Side-chain swaps in a minibinder against cytochrome B562

The surface this binder covers on cytochrome B562 from Pasteurellaceae is mostly helical, with a loop along one side. It mixes aliphatic and aromatic side chains with charged ones, many of them lysines and arginines. The binder has 80 residues in three helices. Every complex described here is a computed model and every binding outcome a prediction, with nothing measured.

Target sequence: MTFSKSWKTGLFAVLAIAALSSGAATANLKDEMRTIASNATTALKTDSAPTFVAALQNLSNAAEQAKQFLPYSLHDQAKDSAAVLDYQSGLQQLIDVSAESITLAEQGDLAQAKKHAEKLIELRDAFHKKYK

Starting binder: NEFEEVSDKYEDKFEELAKSGKSKDEKKEETKELWDQMEEDQEKVVEENGGSEDARIQAAAYMLVNLIQVGAILIALDNQ

Modelled complex:
């Protein structure tokens, strides 16, 4: 298997601060997560710096919005619980990696930016390792 | 997109398991089993797409979404 058979997890939620949706298409958590996955894919595949930057901006915006919502499994957790804070931390790591990768692309080094952006899918492995 | 369809299918399965009346230990063990099944299903989609790097990137990106969900579930279980 090219994918690990061993899973644990870490992650995630935000309770009940009035998440008045202000963006188009950001009304629910599934849409935000799909935006994250789609834009991670685009960023890692593209050879266009403008496309790379736009994709990671979209990913970062979706991750920030996702911090405002809770998966159902966390809907009864306090906003300062370990589970909610870990959820927000996982999303924040996506935001930070995206910002770092954008900076590299804007400095004219798309190859290094894409190498750095591979951390987006390596964050999956790091979370997996952390919560085994 | 088949990668998204697999991710959505397992998101529903993880949520159903989390909602269930099963014990904490059963939920933890079955969550790991569902994850392994999801990895197998994503690998099948990768193979149907010729095992390409693009297919592997998509599988990894969509499983990241599921990892965010499952991590929250397992930490919530540990803190009960």
């Amino acid at each position: 298997m090219t994918f690990s058979k061993s899973w644990k997890t870490g992650l995630f939620a935000v309770l009940a601060i009035a998440a008045l949706s202000s963006g188009a298409a950001t009304a629910n958590l599934k849409d935000e997560m799909r935006t994250i996955a789609s834009n991670a894919t685009t960023a890692l595949k593209t050879d266009s710096a403008p496309t790379f930057v736009a994709a990671l901006q979209n990913l970062s915006n979706a991750a920030e919005q996702a911090k405002q919502f809770l998966p159902y499994s966390l809907h009864d957790q306090a906003k300062d619980s370990a589970a909610v804070l870990d959820y927000q931390s996982g999303l924040q790591q996506l935001i930070d990696v995206s910002a770092e990768s954008i900076t590299l692309a804007e400095q004219g080094d798309l190859a290094q930016a894409k190498k750095h952006a591979e951390k987006l899918i390596e964050l999956r492995d790091a979370f997996h390792k952390k919560y085994k | 997109n088949e990668f998204e369809e697999v991710s959505d299918k397992y998101e529903d399965k993880f949520e159903e398991l989390a909602k269930s009346g099963k014990s904490k230990d059963e939920k933890k063990e079955e969550t790991k089993e569902l994850w392994d099944q999801m990895e197998e299903d994503q690998e099948k989609v990768v193979e149907e797409n010729g095992g390409s790097e693009d297919a592997r990137i998509q599988a990894a990106a969509y499983m990241l979404v599921n990892l965010i969900q499952v991590g929250a579930i397992l930490i919530a279980l540990d803190n009960q």

The binder's third helix supplies most of the starting interface, touching target residues that include M33, A37, Y87, L94 and F127. Its first helix meets the target's K30, R34 and Y72. Each trial makes one or two swaps in the current lead, initially the starting binder, and they are carried forward only if the variant comes out ahead.

Trial 1 makes the swap G71I in the third helix and comes out behind in the prediction. The glycine has no steady partner, whereas isoleucine reaches the target's K130 and Y131, and binder A72 gains contact with target Y87. These added contacts do not explain the setback.

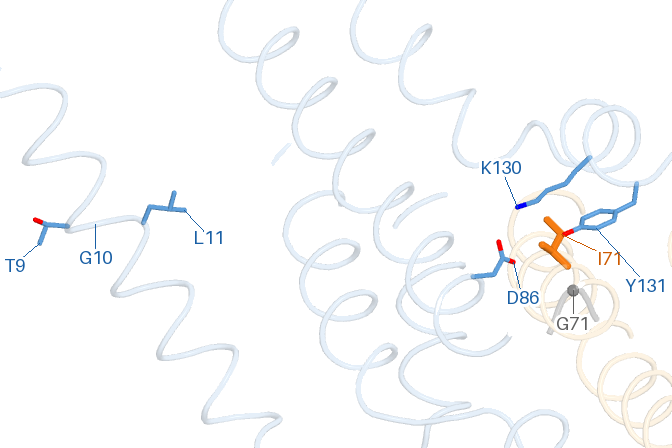
G71I near target D86, K130 and Y131, with the old residue in gray, the new side chain in orange and target residues in blue. Here and below, any dashes link polar atoms that lie close in one sampled model; the discussion ignores those that don't recur across predictions.

Trial 2 pairs D12S in the first helix with D36L in the second, and the prediction is about level. Serine gives up the aspartate's salt bridge to target K30, while position 36 has no steady contact either way. The pose shifts and binder A72 meets target Y87, so the bridge may be dispensable, or its loss offset.

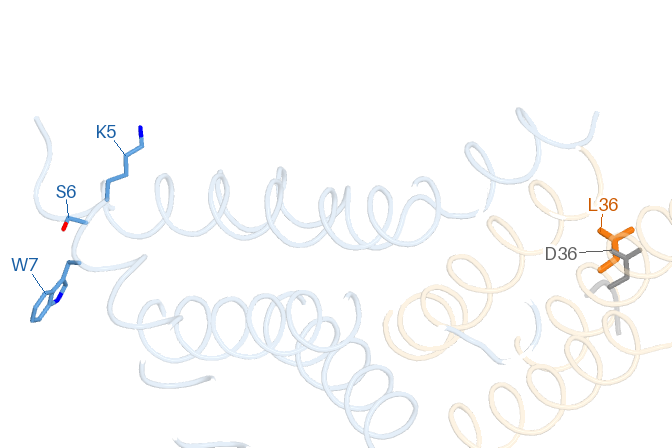
D36L, shown with target K5, S6 and W7.

With D36Y and V65D, trial 3 falls far behind in the prediction. The variant cannot be placed on the target with confidence, so there are no new contacts to read. Binder V65, in the third helix, had rested against target M33. Burying a carboxylate there is a plausible cost, though D36Y may contribute.

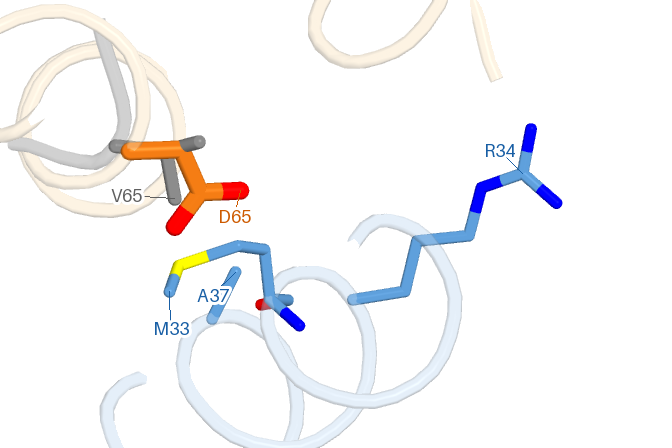
V65D, shown with target M33, R34 and A37.

Trial 4, E11F in the first helix, comes out ahead in the prediction and becomes the current lead. The glutamate only grazes target K30, but the phenylalanine lies against both L29 and K30. A ring probably suits the leucine and the aliphatic stem of the lysine. Nearby, binder E15 trades its packing against target Y72 for contact with P71 and hydrogen bonds to the backbone of Y72 and S73.

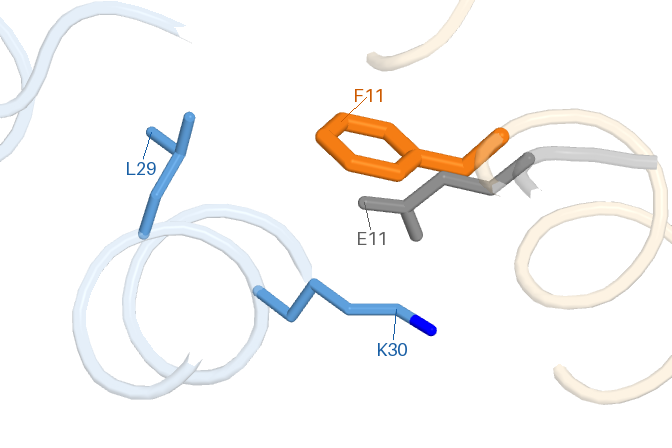
E11F beside target L29 and K30.

Trial 5 combines Y62R and L74F in the third helix, and the prediction puts it far behind. Arginine keeps the tyrosine's contact with target A37, phenylalanine adds target F127 to the leucine's Y131, and binder E39 gains a hydrogen bond to target H128. The contacts offer no clear reason for so large a drop.

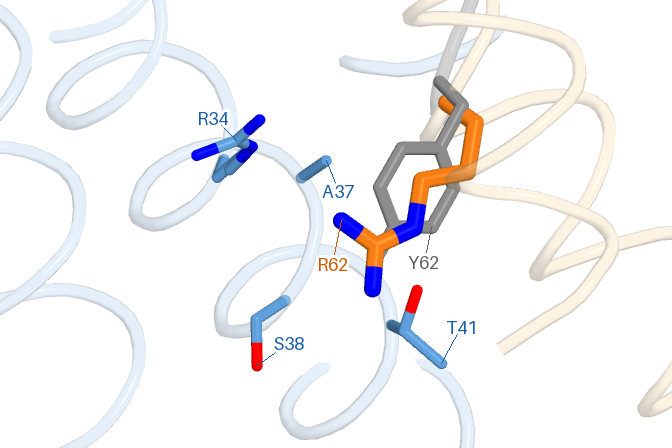
Y62R among target R34, A37, S38 and T41.

L74E alone, in trial 6, leaves the prediction essentially unchanged. Glutamate still touches target Y131 and adds a hydrogen bond to it, while other contacts rearrange and binder E4 loses its salt bridge to target R34. Binder position 74 apparently tolerates a charge, but the current lead keeps leucine.

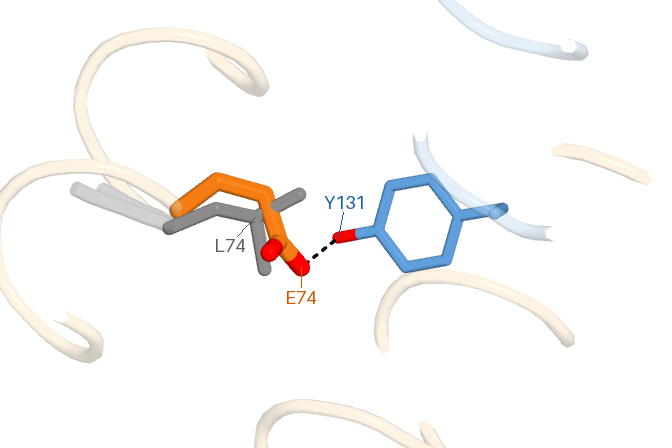
L74E beside target Y131.

Trial 7 introduces A60M and I68W in the third helix and comes out behind in the prediction. Methionine touches target I121, as alanine did. Tryptophan keeps the isoleucine's target partners Y87, L91 and L94 and adds M33 and G90, but binder E15 loses its hydrogen bonds to the target loop. Extra bulk at either position may disturb the seating.

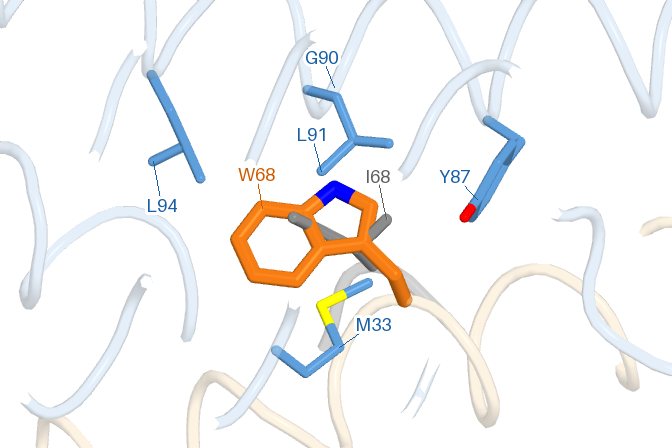
I68W among target M33, Y87, G90, L91 and L94.

In trial 8, A61G lands far behind in the prediction. The alanine's methyl group sits against target A37, whereas glycine only brushes A37, T41 and I121. Binder E15 also loses some contact with the target loop. Removing the methyl probably leaves a gap where the helices approach closely, and glycine may also destabilize the third helix.

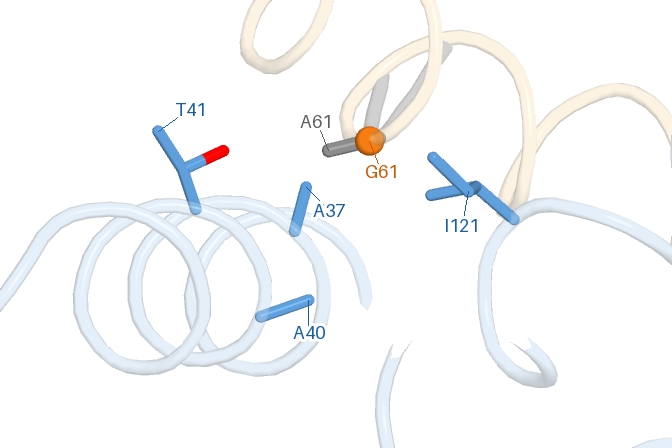
A61G facing target A37, A40, T41 and I121.

Trial 9 joins F14Y to G71I and comes out ahead in the prediction, so both enter the current lead. Position 14 in the first helix, previously without a steady partner, makes a backbone hydrogen bond with target S73. Position 71 exchanges a backbone hydrogen bond to target Y131 for nonpolar contact with F127. Since G71I alone fell behind, it is tempting to credit the tyrosine, but that earlier variant also lacked F11, so the comparison isolates neither swap.

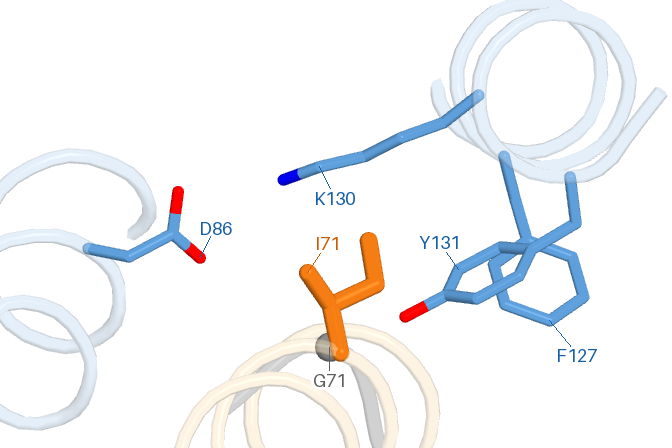
G71I with target D86, F127, K130 and Y131.

Two histidines, E15H and A72H, put trial 10 far behind in the prediction. Position 15 still touches target Y72, and position 72 adds target P71 to the alanine's L74 and Y87. Elsewhere, binder A18, I57 and L64 lose their respective contacts with target Y72, T41 and L94. A ring in place of the alanine may lever the binder away, although the swaps cannot be separated.

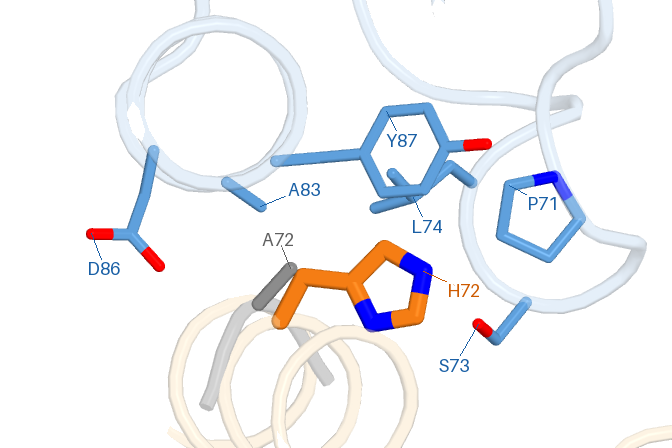
A72H among target P71, S73, L74, A83, D86 and Y87.

Trial 11 tries Y62D with A72D and finishes far behind in the prediction. Binder D62 retains little of the tyrosine's contact with target A37. Binder D72 keeps the alanine's partners and hydrogen bonds to the backbone of target Y87, but it sits close to target D86. Charge repulsion and lost packing are both reasonable suspects.

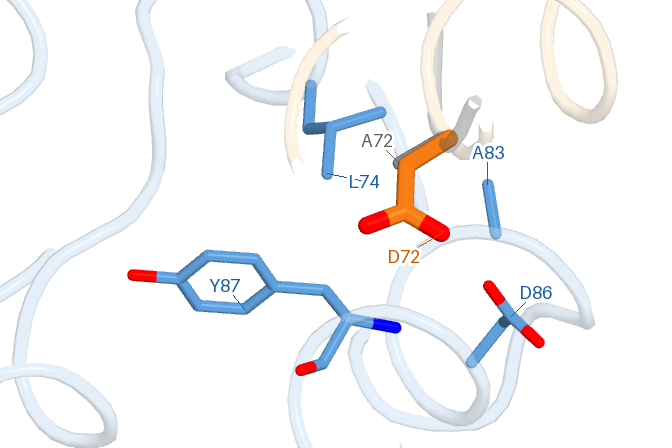
A72D with target L74, A83, D86 and Y87.

The prediction for trial 12, Q69I in the third helix, is about even with the current lead. Glutamine touches target P71 and hydrogen bonds to S73; isoleucine keeps P71, gives up the bond and reaches target M33. The polar and nonpolar arrangements seem roughly equivalent, and the swap is not retained.

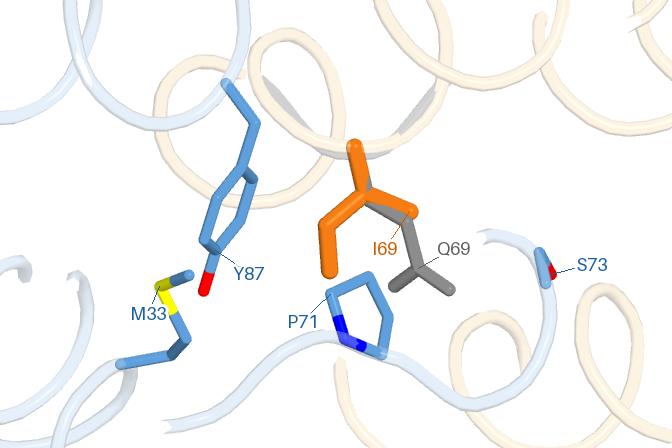
Q69I among target M33, P71, S73 and Y87.

Trial 13 makes A72M and I75L, late in the third helix, and comes out far behind in the prediction. Methionine adds contact with target P71, while leucine keeps target A83 and D86 but loses A82. Binder E15 and A18 both come away from target Y72. Crowding at binder position 72 would fit, though the altered branching at 75 could matter too.

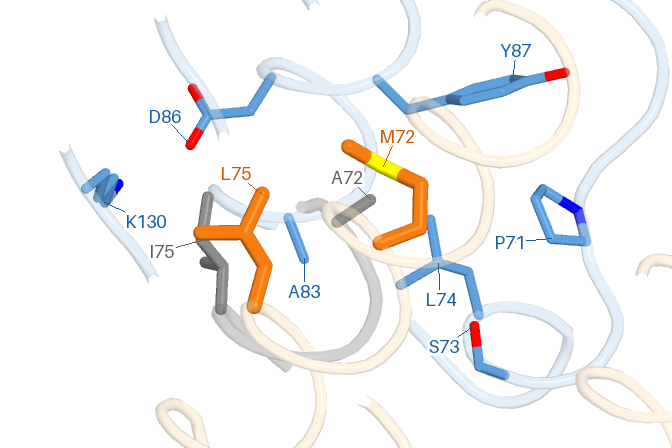
A72M and I75L with target P71, L74, A83, D86 and Y87.

In trial 14, the reversion F11E together with V65M drops far behind in the prediction. Glutamate forms a salt bridge with target K30, where the ring had offered nonpolar contact. Methionine keeps the valine's contact with target M33 but loses I36. Trial 4 suggests that removing the ring accounts for some of the drop, despite the new bridge; the methionine's share is unknown.

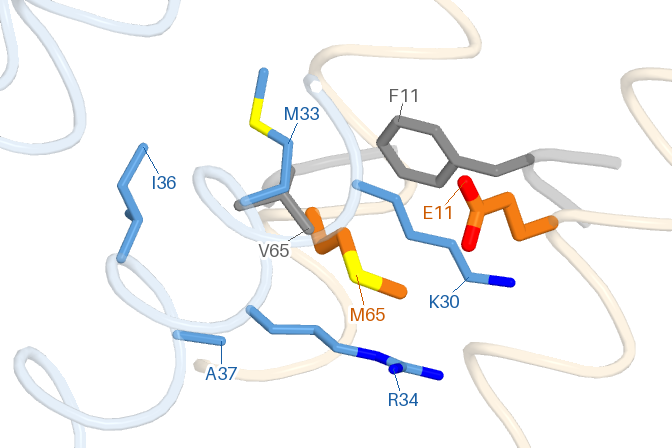
V65M and F11E with target K30, M33, R34, I36 and A37.

Trial 15, E39S in the second helix, comes out behind in the prediction. In the current lead this glutamate forms a salt bridge with target R124, and the short, neutral serine finds no steady partner. Losing the charge pair is the simplest reading, although contacts also rearrange around the target's P71, Y72 and S73.

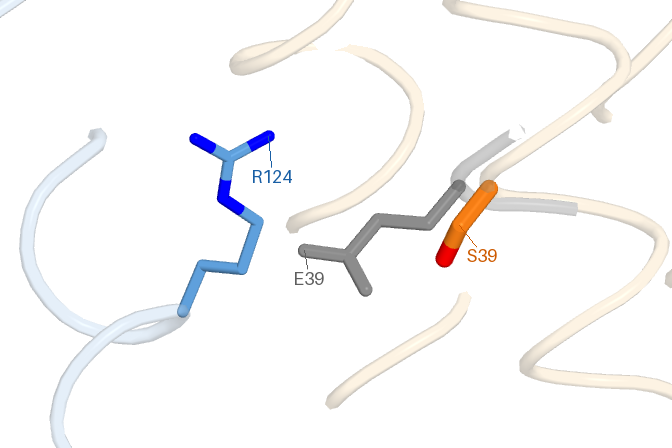
E39S beside target R124.

A61Q and V70Y leave trial 16 far behind in the prediction. Glutamine extends beyond target A37 to A40 and L44, and position 70 moves from target F127 to H128. Binder A60 loses target I121, and binder E39 loses its bridge to R124. Either larger side chain could be displacing the third helix.

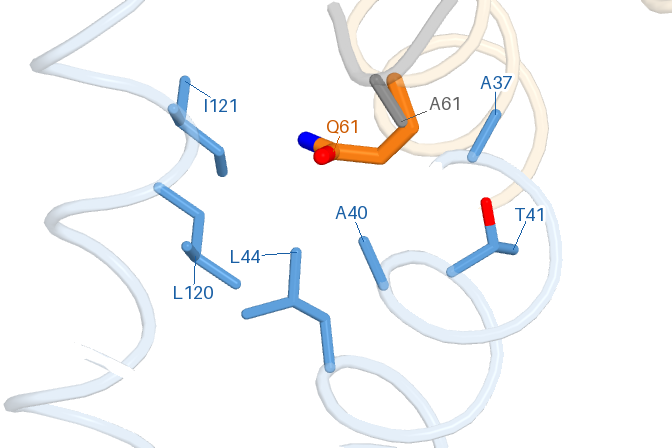
A61Q among target A37, A40, T41, L44, L120 and I121.

Trial 17 combines K32Y with Q69I and comes out ahead in the prediction, making it the current lead. In the second helix, the lysine has no steady contact, whereas tyrosine hydrogen bonds to the backbone of target Y131. Binder W35 gains contact with target H128, Y131 and K132, and binder I69 again meets target M33 and P71, though the bridge from binder E39 to target R124 is lost. Because Q69I alone was level on the same background, the gain probably depends on K32Y, by itself or in concert with the isoleucine.

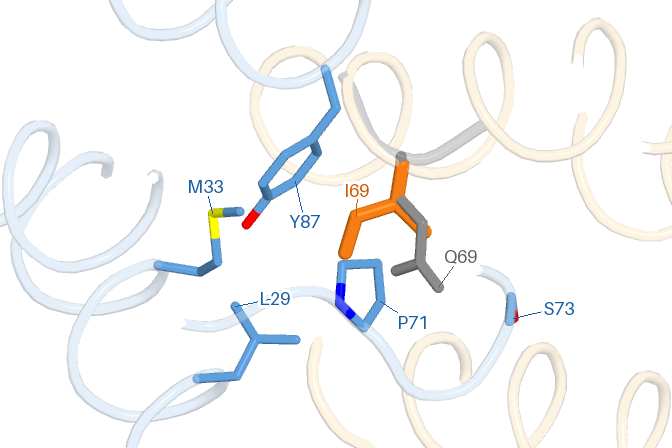
Q69I with target L29, M33, P71, S73 and Y87.

Trial 18 carries E15Y and Y32F, and the prediction places it far behind. Binder Y15 keeps target Y72 and adds T26. Binder F32 touches target F127, Y131 and K132 but lacks the hydroxyl, and the bond to the Y131 backbone disappears. So does the bond between binder Y14 and target S73. The new ring contacts may be poor substitutes for those hydrogen bonds, but either swap could be responsible.

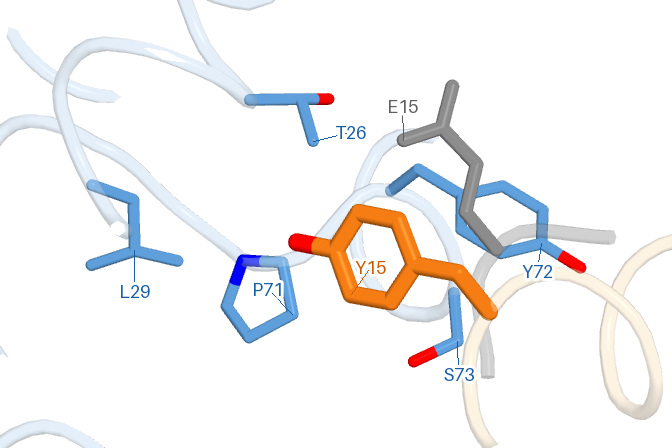
E15Y among target T26, L29, P71, Y72 and S73.

With A61Y and L67M, trial 19 comes out behind in the prediction. Tyrosine spreads from target A37 to A40, L44, L120 and I121, while methionine keeps target R124 and trades F127 for H128. Binder I57 loses target T41 and L44, which suggests that the ring, one turn along, pushes that part of the helix away. The effect of L67M is not isolated.

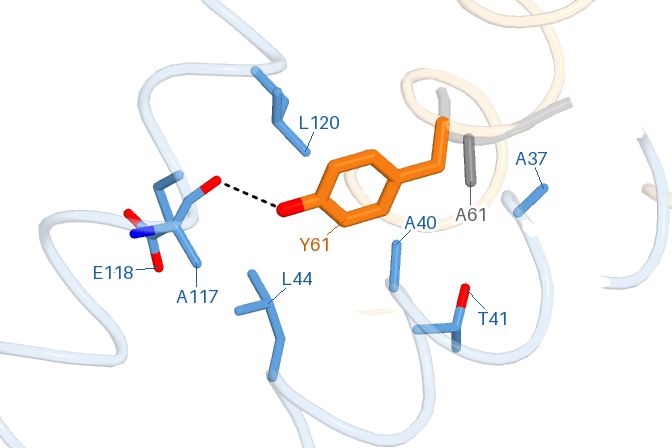
A61Y among target A37, A40, T41, L44 and L120.

The best design overall is the one from trial 17, which comes out far ahead of the starting binder in the prediction. It carries E11F, F14Y, K32Y, Q69I and G71I, and its interface is modeled with confidence.

Final binder: NEFEEVSDKYFDKYEELAKSGKSKDEKKEETYELWDQMEEDQEKVVEENGGSEDARIQAAAYMLVNLIIVIAILIALDNQ

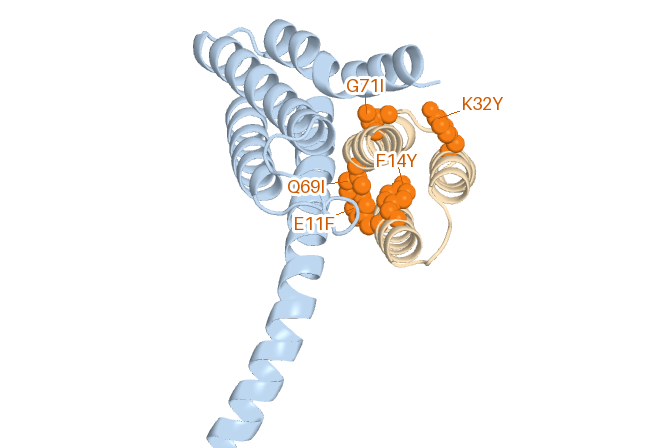
The whole final complex, with the target in pale blue, the binder in pale orange and the side chains that differ from the start as orange spheres.

Against this target, the predictions favor a central helix with closely fitted nonpolar side chains. Binder I57, L64, V65, L67 and I68 cover the target's helices, with I69, I71 and I75 extending that face. Alanine is favored at binder position 61, opposite target A37: glycine falls far behind, and the pairs containing glutamine or tyrosine also trail. Alanine at 72, valine at 65 and tyrosine at 62 likewise look worth keeping, although their replacements were all tested alongside other swaps. Position 74 appears able to take a charge.

On the flanking helices, the predictions favor aromatic residues and well-placed polar groups. Binder F11 lies against target K30 and M33, binder Y14 and E15 meet the loop at target Y72 and S73, and binder Y32 and W35 engage the region around target Y131. Glutamate is preferred to serine at binder position 39, within reach of target R124 or H128. The models argue against acidic side chains facing target M33, A37 or D86, and against extra bulk where the central helix already fits closely, since a larger side chain there often touches more of the target while the design's predicted binding gets worse.